# Mutational analysis of a minibinder designed against CpcD

Target, cyanobacterial CpcD (possibly a single domain of it): MTSKKPSDKASSKKQAPPASPPSPPPASSGGLKVQVIYLAARSGSAKSPAKDALWFATYPIIPRTGDCLFRDGMYYRVERVFLYENTAPGWCADIEVSYYGRR

Starting binder, 79 residues: QAYERFLRSSGKVKRLDLGDWRVLYLSKRVGDKYIAGYLVLKKVGDRWEPVRFSFLRAKEPFSEERLENFARLYVKASQ

Here is the predicted structure of the unmutated complex.
Amino acid sequence: MTSKKPSDKASSKKQAPPASPPSPPPASSGGLKVQVIYLAARSGSAKSPAKDALWFATYPIIPRTGDCLFRDGMYYRVERVFLYENTAPGWCADIEVSYYGRR
Amino acid sequence: QAYERFLRSSGKVKRLDLGDWRVLYLSKRVGDKYIAGYLVLKKVGDRWEPVRFSFLRAKEPFSEERLENFARLYVKASQ
């Protein structure tokens, strides 16, 4: 009776990280204020935050779709960016995010 | 303004008042998605001044509880 020892040589399933974001220039006093919005998914993973969230953040550039934002030990992927014309000073976009992963 | 047309044309607008903050909001279906609009106002003297207008989008309807919770989050985040 030969015992079978399956050897799983799975193709390496590497998630190549996206290119590192460039270092922003030193912040001036006029960073771009955005509102970040997280809608909790009903069928999200056990690791995703269960409650909706909303916070302000300031960036040297407005985050773009596909970027990941770090907050409270978690990465959030930017899904949509809504830009506003002629806004009050200091606010120019809403950013919708989804849970991407933990650090 | 687009936010005024959104609020007027879409039926019942809900209101949350918390001190000097006010949020006018409602949700409606647009195509295959649901949109919730939020107008945040701050009382300055005798007038209510707009501070922020924002939309949320979802594939499922927003429950009334979820809509109100976001209105509270908008006030909290604006302080």

The site lay mainly on the target's strands, where I37, L54, F56 and F82 offered nonpolar surface beside the polar Q35, D94 and E96. Target loops added L39, A40, D52 and W91. The starting binder engaged this surface through strand 4 and helix 2.

All structures and binding outcomes were computed, and none was measured. Each mutant was built on and compared with the working design, the best sequence up to that point. Residues belong to the binder unless assigned to the target.

## Mutant 1

Given R57I, R66K, L73F and Y74M, the model expected greatly diminished binding. No reliable complex emerged. In the starting design, R57 had lain against target F82, R66 had formed a salt bridge with target D52, L73 had met target D52 and A53, and Y74 had hydrogen-bonded to target Q35. Any of these replacements could have been responsible, and none was kept.

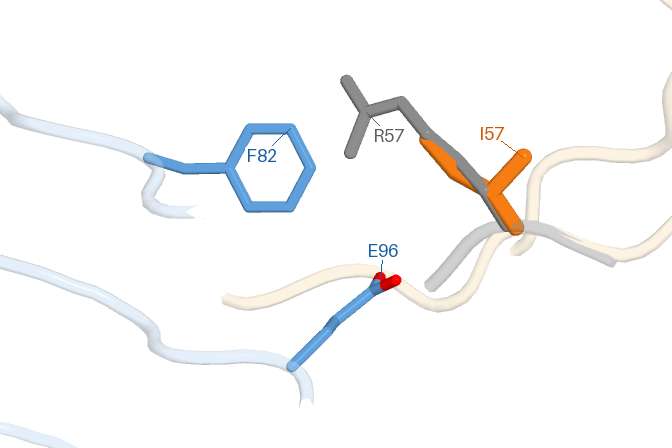
R57I near target F82 and E96, with the mutant overlaid on the earlier pose (old side chain gray, new orange, target residues blue). Here and below, any dashes link polar atoms that lie close in one sampled model; only those that persist from model to model count as bonds in the text.

## Mutant 2

The binder received A2L and S78L, and the predicted outcome was improved binding. Position 2, in helix 1, stayed off the interface. In helix 2, S78 had only grazed target F56, whereas leucine settled against the ring. This added nonpolar contact was the likelier source of the gain. Both mutations entered the working design.

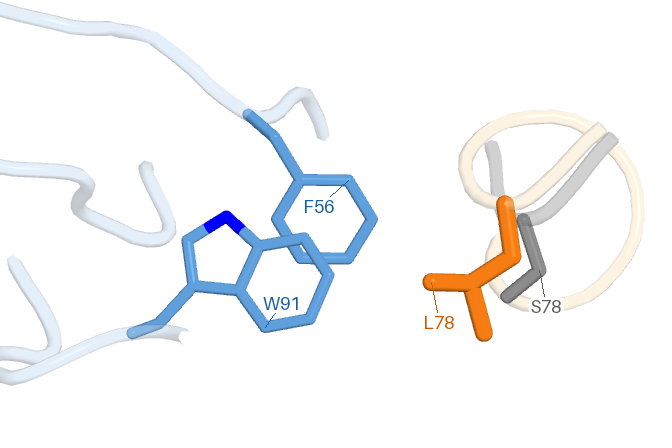
S78L near target F56 and W91, with the old binder overlaid on the new pose.

## Mutant 3

With E49A, F53I, F55L and E60S, the binder was predicted to bind far less strongly. It could not be placed with confidence. In strand 4, E49 and F53 had made no persistent target contact and F55 only a marginal one, while loop residue E60 had paired with target R42. Shrinking both phenylalanines may have weakened the binder's own fold. The mutant was discarded.

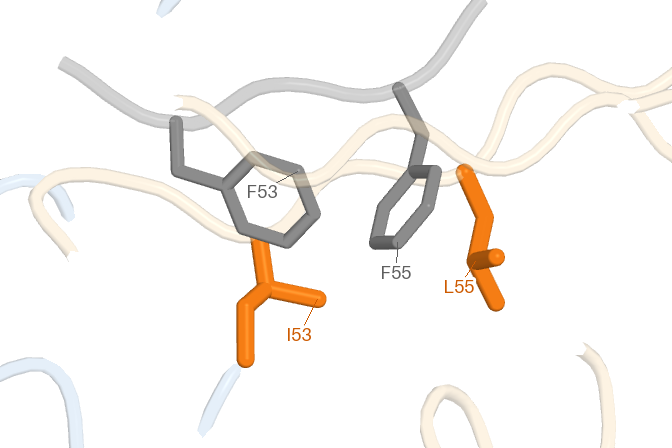
F55L and F53I, with no target residue near enough to be drawn.

## Mutant 4

The model suggested that V51I with L78N severely hindered recognition of the target. Position 51, in strand 4, remained outside the interface, but the polar N78 lost leucine's contact with target F56. The binder moved, and R52 and S54 lost their hydrogen bonds to target Q35. Leucine may therefore have helped hold the binder in position. Neither mutation was retained.

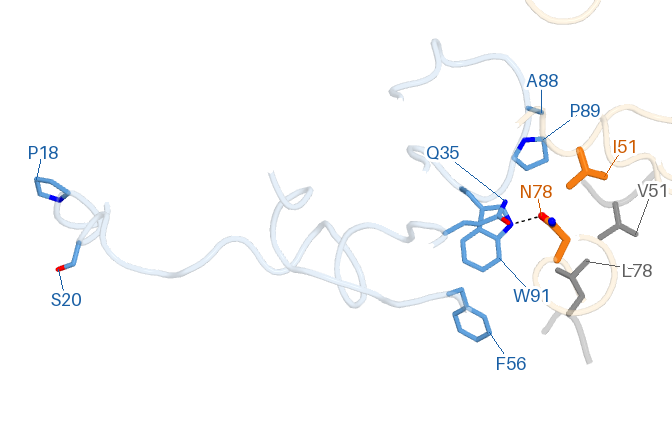
L78N and V51I, shown with target residues including Q35, F56 and W91.

## Mutant 5

The P50E, L78S mutant was judged highly detrimental to predicted binding and was dropped. Serine again only brushed target F56. The binder was displaced, bringing E60 against target R42 and breaking the hydrogen bond from Y74 to target Q35. Position 50 had no lasting target contact, although removing its proline could have altered strand 4.

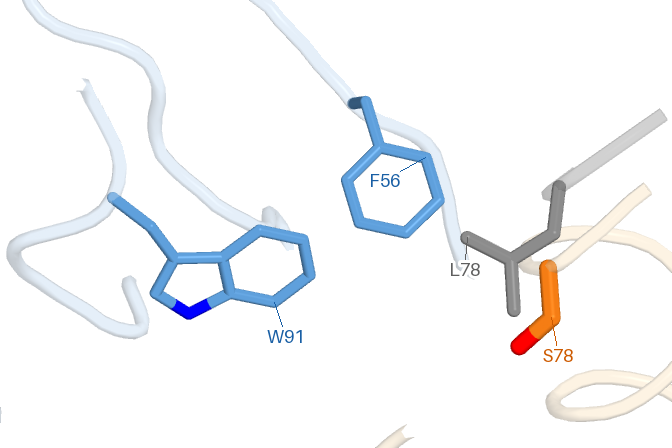
L78S beside target F56 and W91.

## Mutant 6

Given R57Y, F70K, Y74I and A77F, expected binding fell sharply. The model found no dependable arrangement. F70 had rested on target I37, L39, D52 and L54, a largely nonpolar patch where lysine would probably be costly to bury. The other mutations changed the side chains facing target F82 (R57), Q35 (Y74) and F56 (Y74 and A77), so the cause was unresolved. All were discarded.

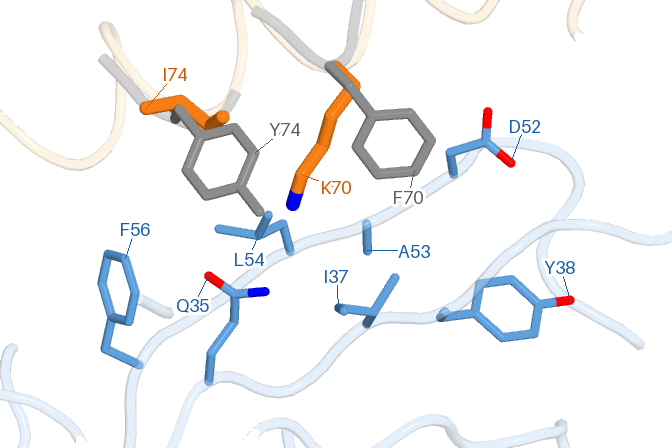
F70K and Y74I overlaid on the earlier pose, near target residues including Q35, I37, L54 and F56.

## Mutant 7

A single change, E60K, left predicted binding about the same. Reversing this loop charge removed the salt bridge to target R42, and lysine found no regular partner. The pair evidently contributed little, perhaps because water competes well for exposed charges. The working design kept E60.

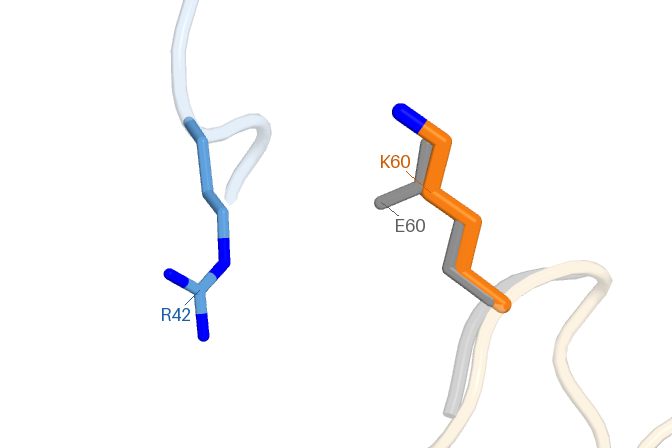
E60K and target R42.

## Mutant 8

Carrying L7R, S9V, K43R and L78N, the binder was expected to bind much more weakly. Positions 7 and 9 in helix 1 and 43 in strand 3 stayed clear of the target. N78 met target W91 instead of F56 as the binder moved. R57 gained a backbone hydrogen bond to target E96, but R52 and Y74 lost their bonds to target Q35. The loss of leucine was again a plausible cause, and the mutant was rejected.

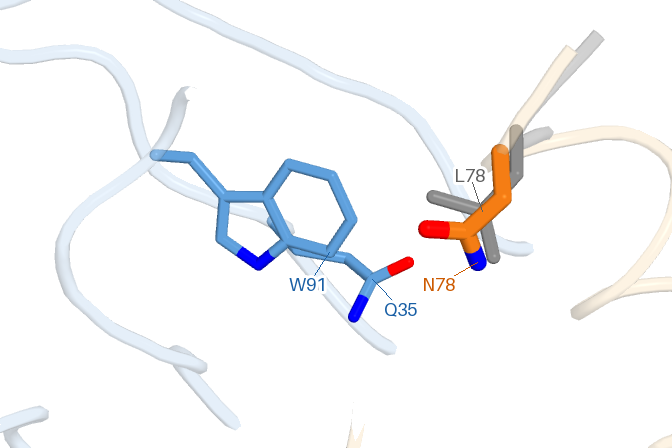
L78N near target Q35 and W91, with the old binder overlaid on the new pose.

## Mutant 9

The model suggested that V13I, K14R, L41E and L78S greatly impaired recognition. The first three lay outside the interface, although a charge at 41 might have destabilized strand 3. S78 lost contact with target F56, and the binder changed position. Every polar replacement of L78 had now accompanied a large decline, though always alongside other mutations. The working design stood.

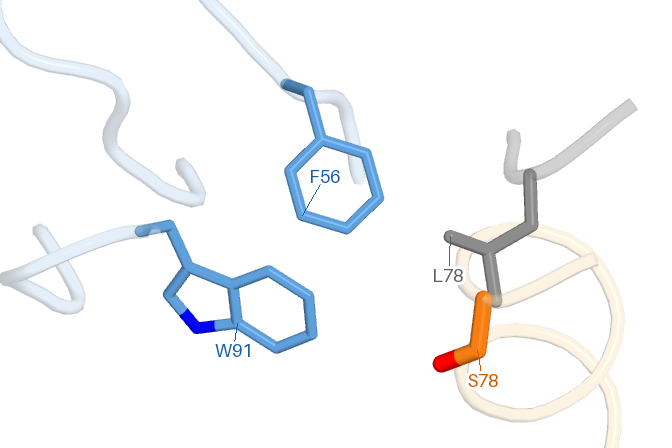
L78S with target F56 and W91.

## Mutant 10

F70W alone proved strongly detrimental in the model and was not kept. No credible complex was obtained. Phenylalanine had fitted against target I37, L39, D52 and L54, and the larger indole ring probably exceeded the available space.

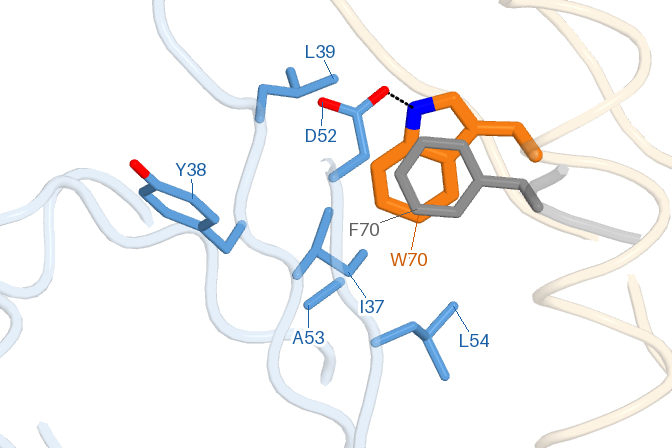
F70W among target I37, Y38, L39, D52, A53 and L54.

## Mutant 11

Given K33E, R52I, F70L and Y74L, the model expected improved binding. E33, in strand 3, formed a salt bridge with target R80, where lysine had made no stable contact. I52 gave up arginine's polar bonds to target Q35 and D94 but stayed against F56 and W91. L70 retained target L39, D52 and L54 while losing I37, and L74 retained target L54 and F56 while losing Q35.

The binder settled differently, with F62 reaching target L39 and L73 leaving target A53. Charge complementarity and compact nonpolar side chains may both have helped, and the hydrogen bonds from 52 and 74 were dispensable in this combination. All four mutations were carried forward.

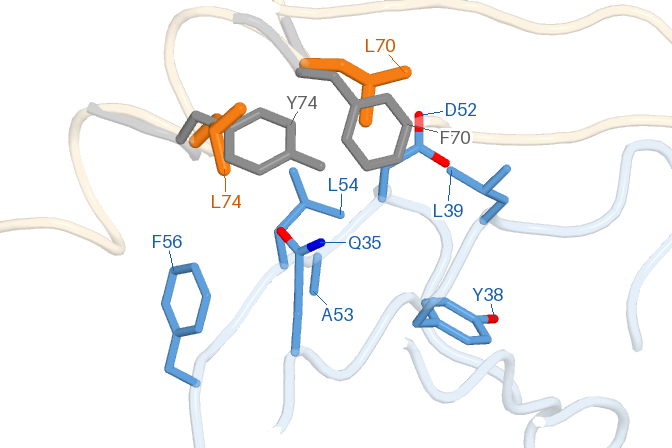
F70L and Y74L with target residues including Q35, L39, D52, L54 and F56.

## Mutant 12

R66N and L70K were introduced, and the predicted outcome was a steep decline. The binding geometry became uncertain. Asparagine was short and uncharged, a poor substitute for an arginine that had reached both target D52 and the backbone of target A40. Lysine brought a charge to the position facing target L39 and L54. Both were rejected.

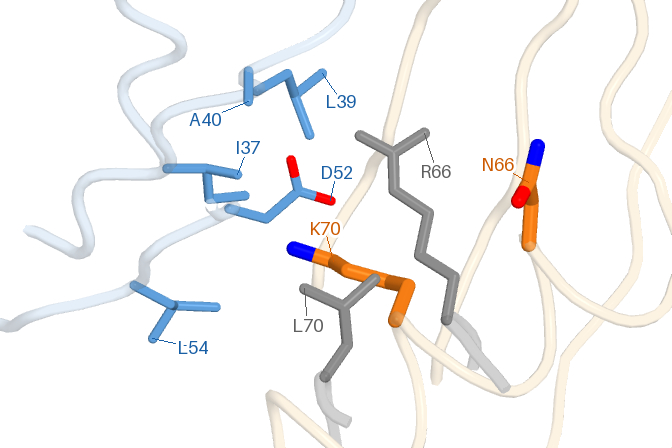
L70K and R66N near target I37, L39, A40, D52 and L54.

## Mutant 13

With I52R, R57N, A58M and R66H, the binder was predicted to bind far less strongly. No trustworthy complex resulted. Arginine at 52 had been tolerated earlier, which cast more suspicion on losing R57 from target F82, losing R66 from target A40 and D52, or enlarging A58 near target L39. None was adopted.

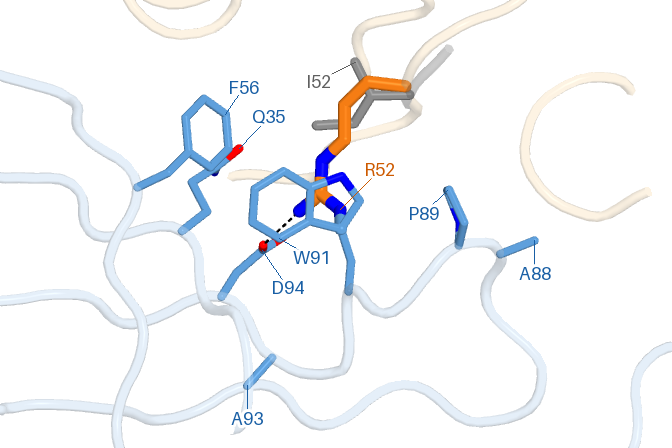
I52R with target residues including Q35, F56, W91 and D94.

## Mutant 14

The model suggested that E33Y, S54H, R57H and A77W severely hindered recognition. Y33 exchanged the salt bridge for contact with target R80 and F82. H54 still hydrogen-bonded to target Q35 and also met F56 and W91, H57 added a hydrogen bond to target D94, and W77 reached target W55 as well as F56.

However, the binder moved. I52 left target F56, L70 left target D52, E60 parted from target R42, and K59 approached the like-charged target R80 while gaining a backbone bond to E96. The bulky rings may have made their contacts at the expense of overall fit. The mutant was discarded.

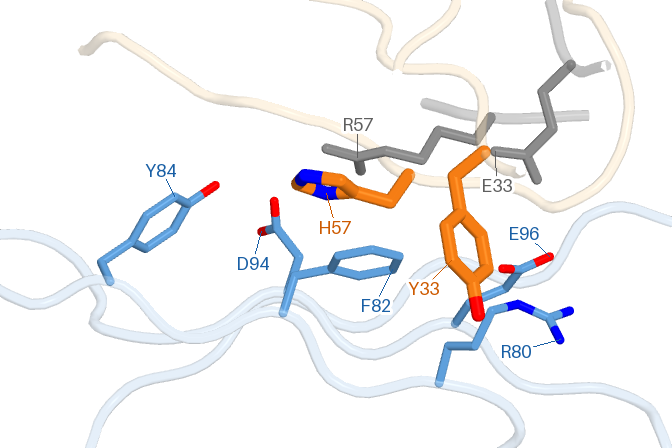
R57H and E33Y near target R80, F82, Y84, D94 and E96.

## Mutant 15

The R66V, L70T mutant was judged highly detrimental to predicted binding and was set aside. Its placement was unreliable. Valine could not reproduce arginine's polar bonds to target A40 and D52, and the smaller, polar threonine probably covered target L39 and L54 poorly.

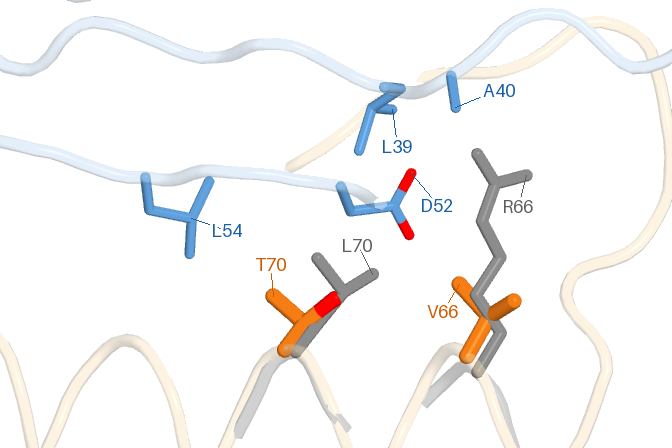
L70T and R66V overlaid on the earlier pose, near target L39, A40, D52 and L54.

## Mutant 16

Given F55L, R57V, E60D and A77F, expected binding was greatly diminished. No convincing complex formed. F55 had only skirted target I37 and D94, and the pairing of E60 with target R42 had already appeared expendable. Shortening R57 beside target F82 or crowding target F56 with F77 seemed plausible causes, as did an internal role for F55. None was kept.

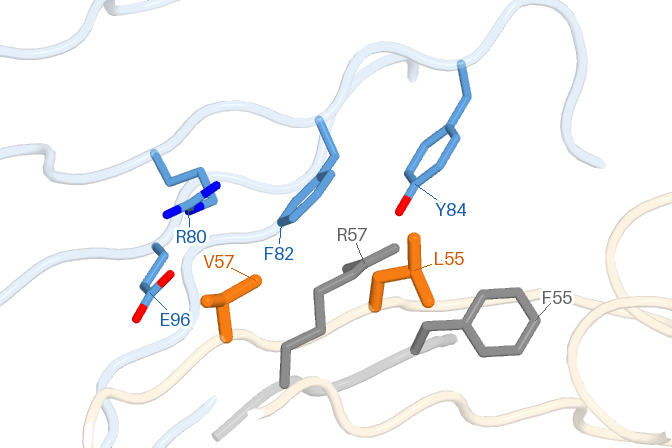
R57V and F55L near target R80, F82, Y84 and E96.

## Mutant 17

The single change L56V improved predicted binding. In strand 4, leucine had touched target I37 and L54, whereas valine touched I37 and L39. S54 gained contact with target W91, F55 a backbone hydrogen bond to target Q35, and R57 a salt bridge with target D94. Contacts from I52, E60 and F62 to target F56, R42 and L39, respectively, were lost. The smaller, strand-favoring valine may have let strand 4 seat more closely. It was retained.

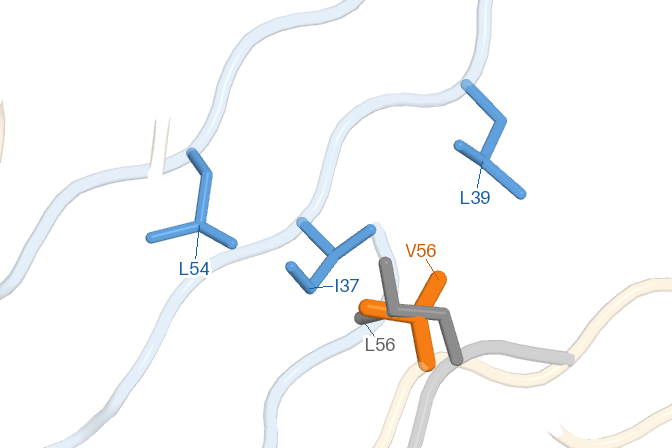
L56V with target I37, L39 and L54.

## Final design

Mutant 17 was the best design, combining A2L, K33E, R52I, L56V, F70L, Y74L and S78L. Its interface was modelled with confidence, and its predicted binding was far better than at the start.

Final sequence: QLYERFLRSSGKVKRLDLGDWRVLYLSKRVGDEYIAGYLVLKKVGDRWEPVIFSFVRAKEPFSEERLENLARLLVKALQ

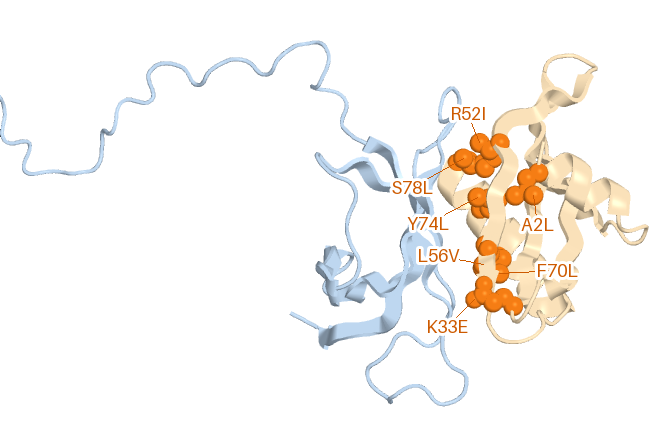
The final complex, with the target pale blue, the binder pale orange and side chains that differ from the start as orange spheres.

## What the predictions favor

The predictions favored compact nonpolar side chains over the target's hydrophobic surface. In helix 2, L74, A77 and L78 covered target F56, L70 met target L39, and L73 met target D52 and A53. In strand 4, V56 faced target I37 and L39, and I52 faced target W91.

The favored polar contacts joined R66 to target D52 and A40, R57 to target D94, E33 to target R80, and S54 and the F55 backbone to target Q35. R57 also lay against target F82. Charge at position 60 mattered little.

The predictions argued against tryptophan at 70. Less directly, since these came with other mutations, they disfavored polar residues at 70 or 78, large aromatics at 77, and replacement of F55, R57 or R66.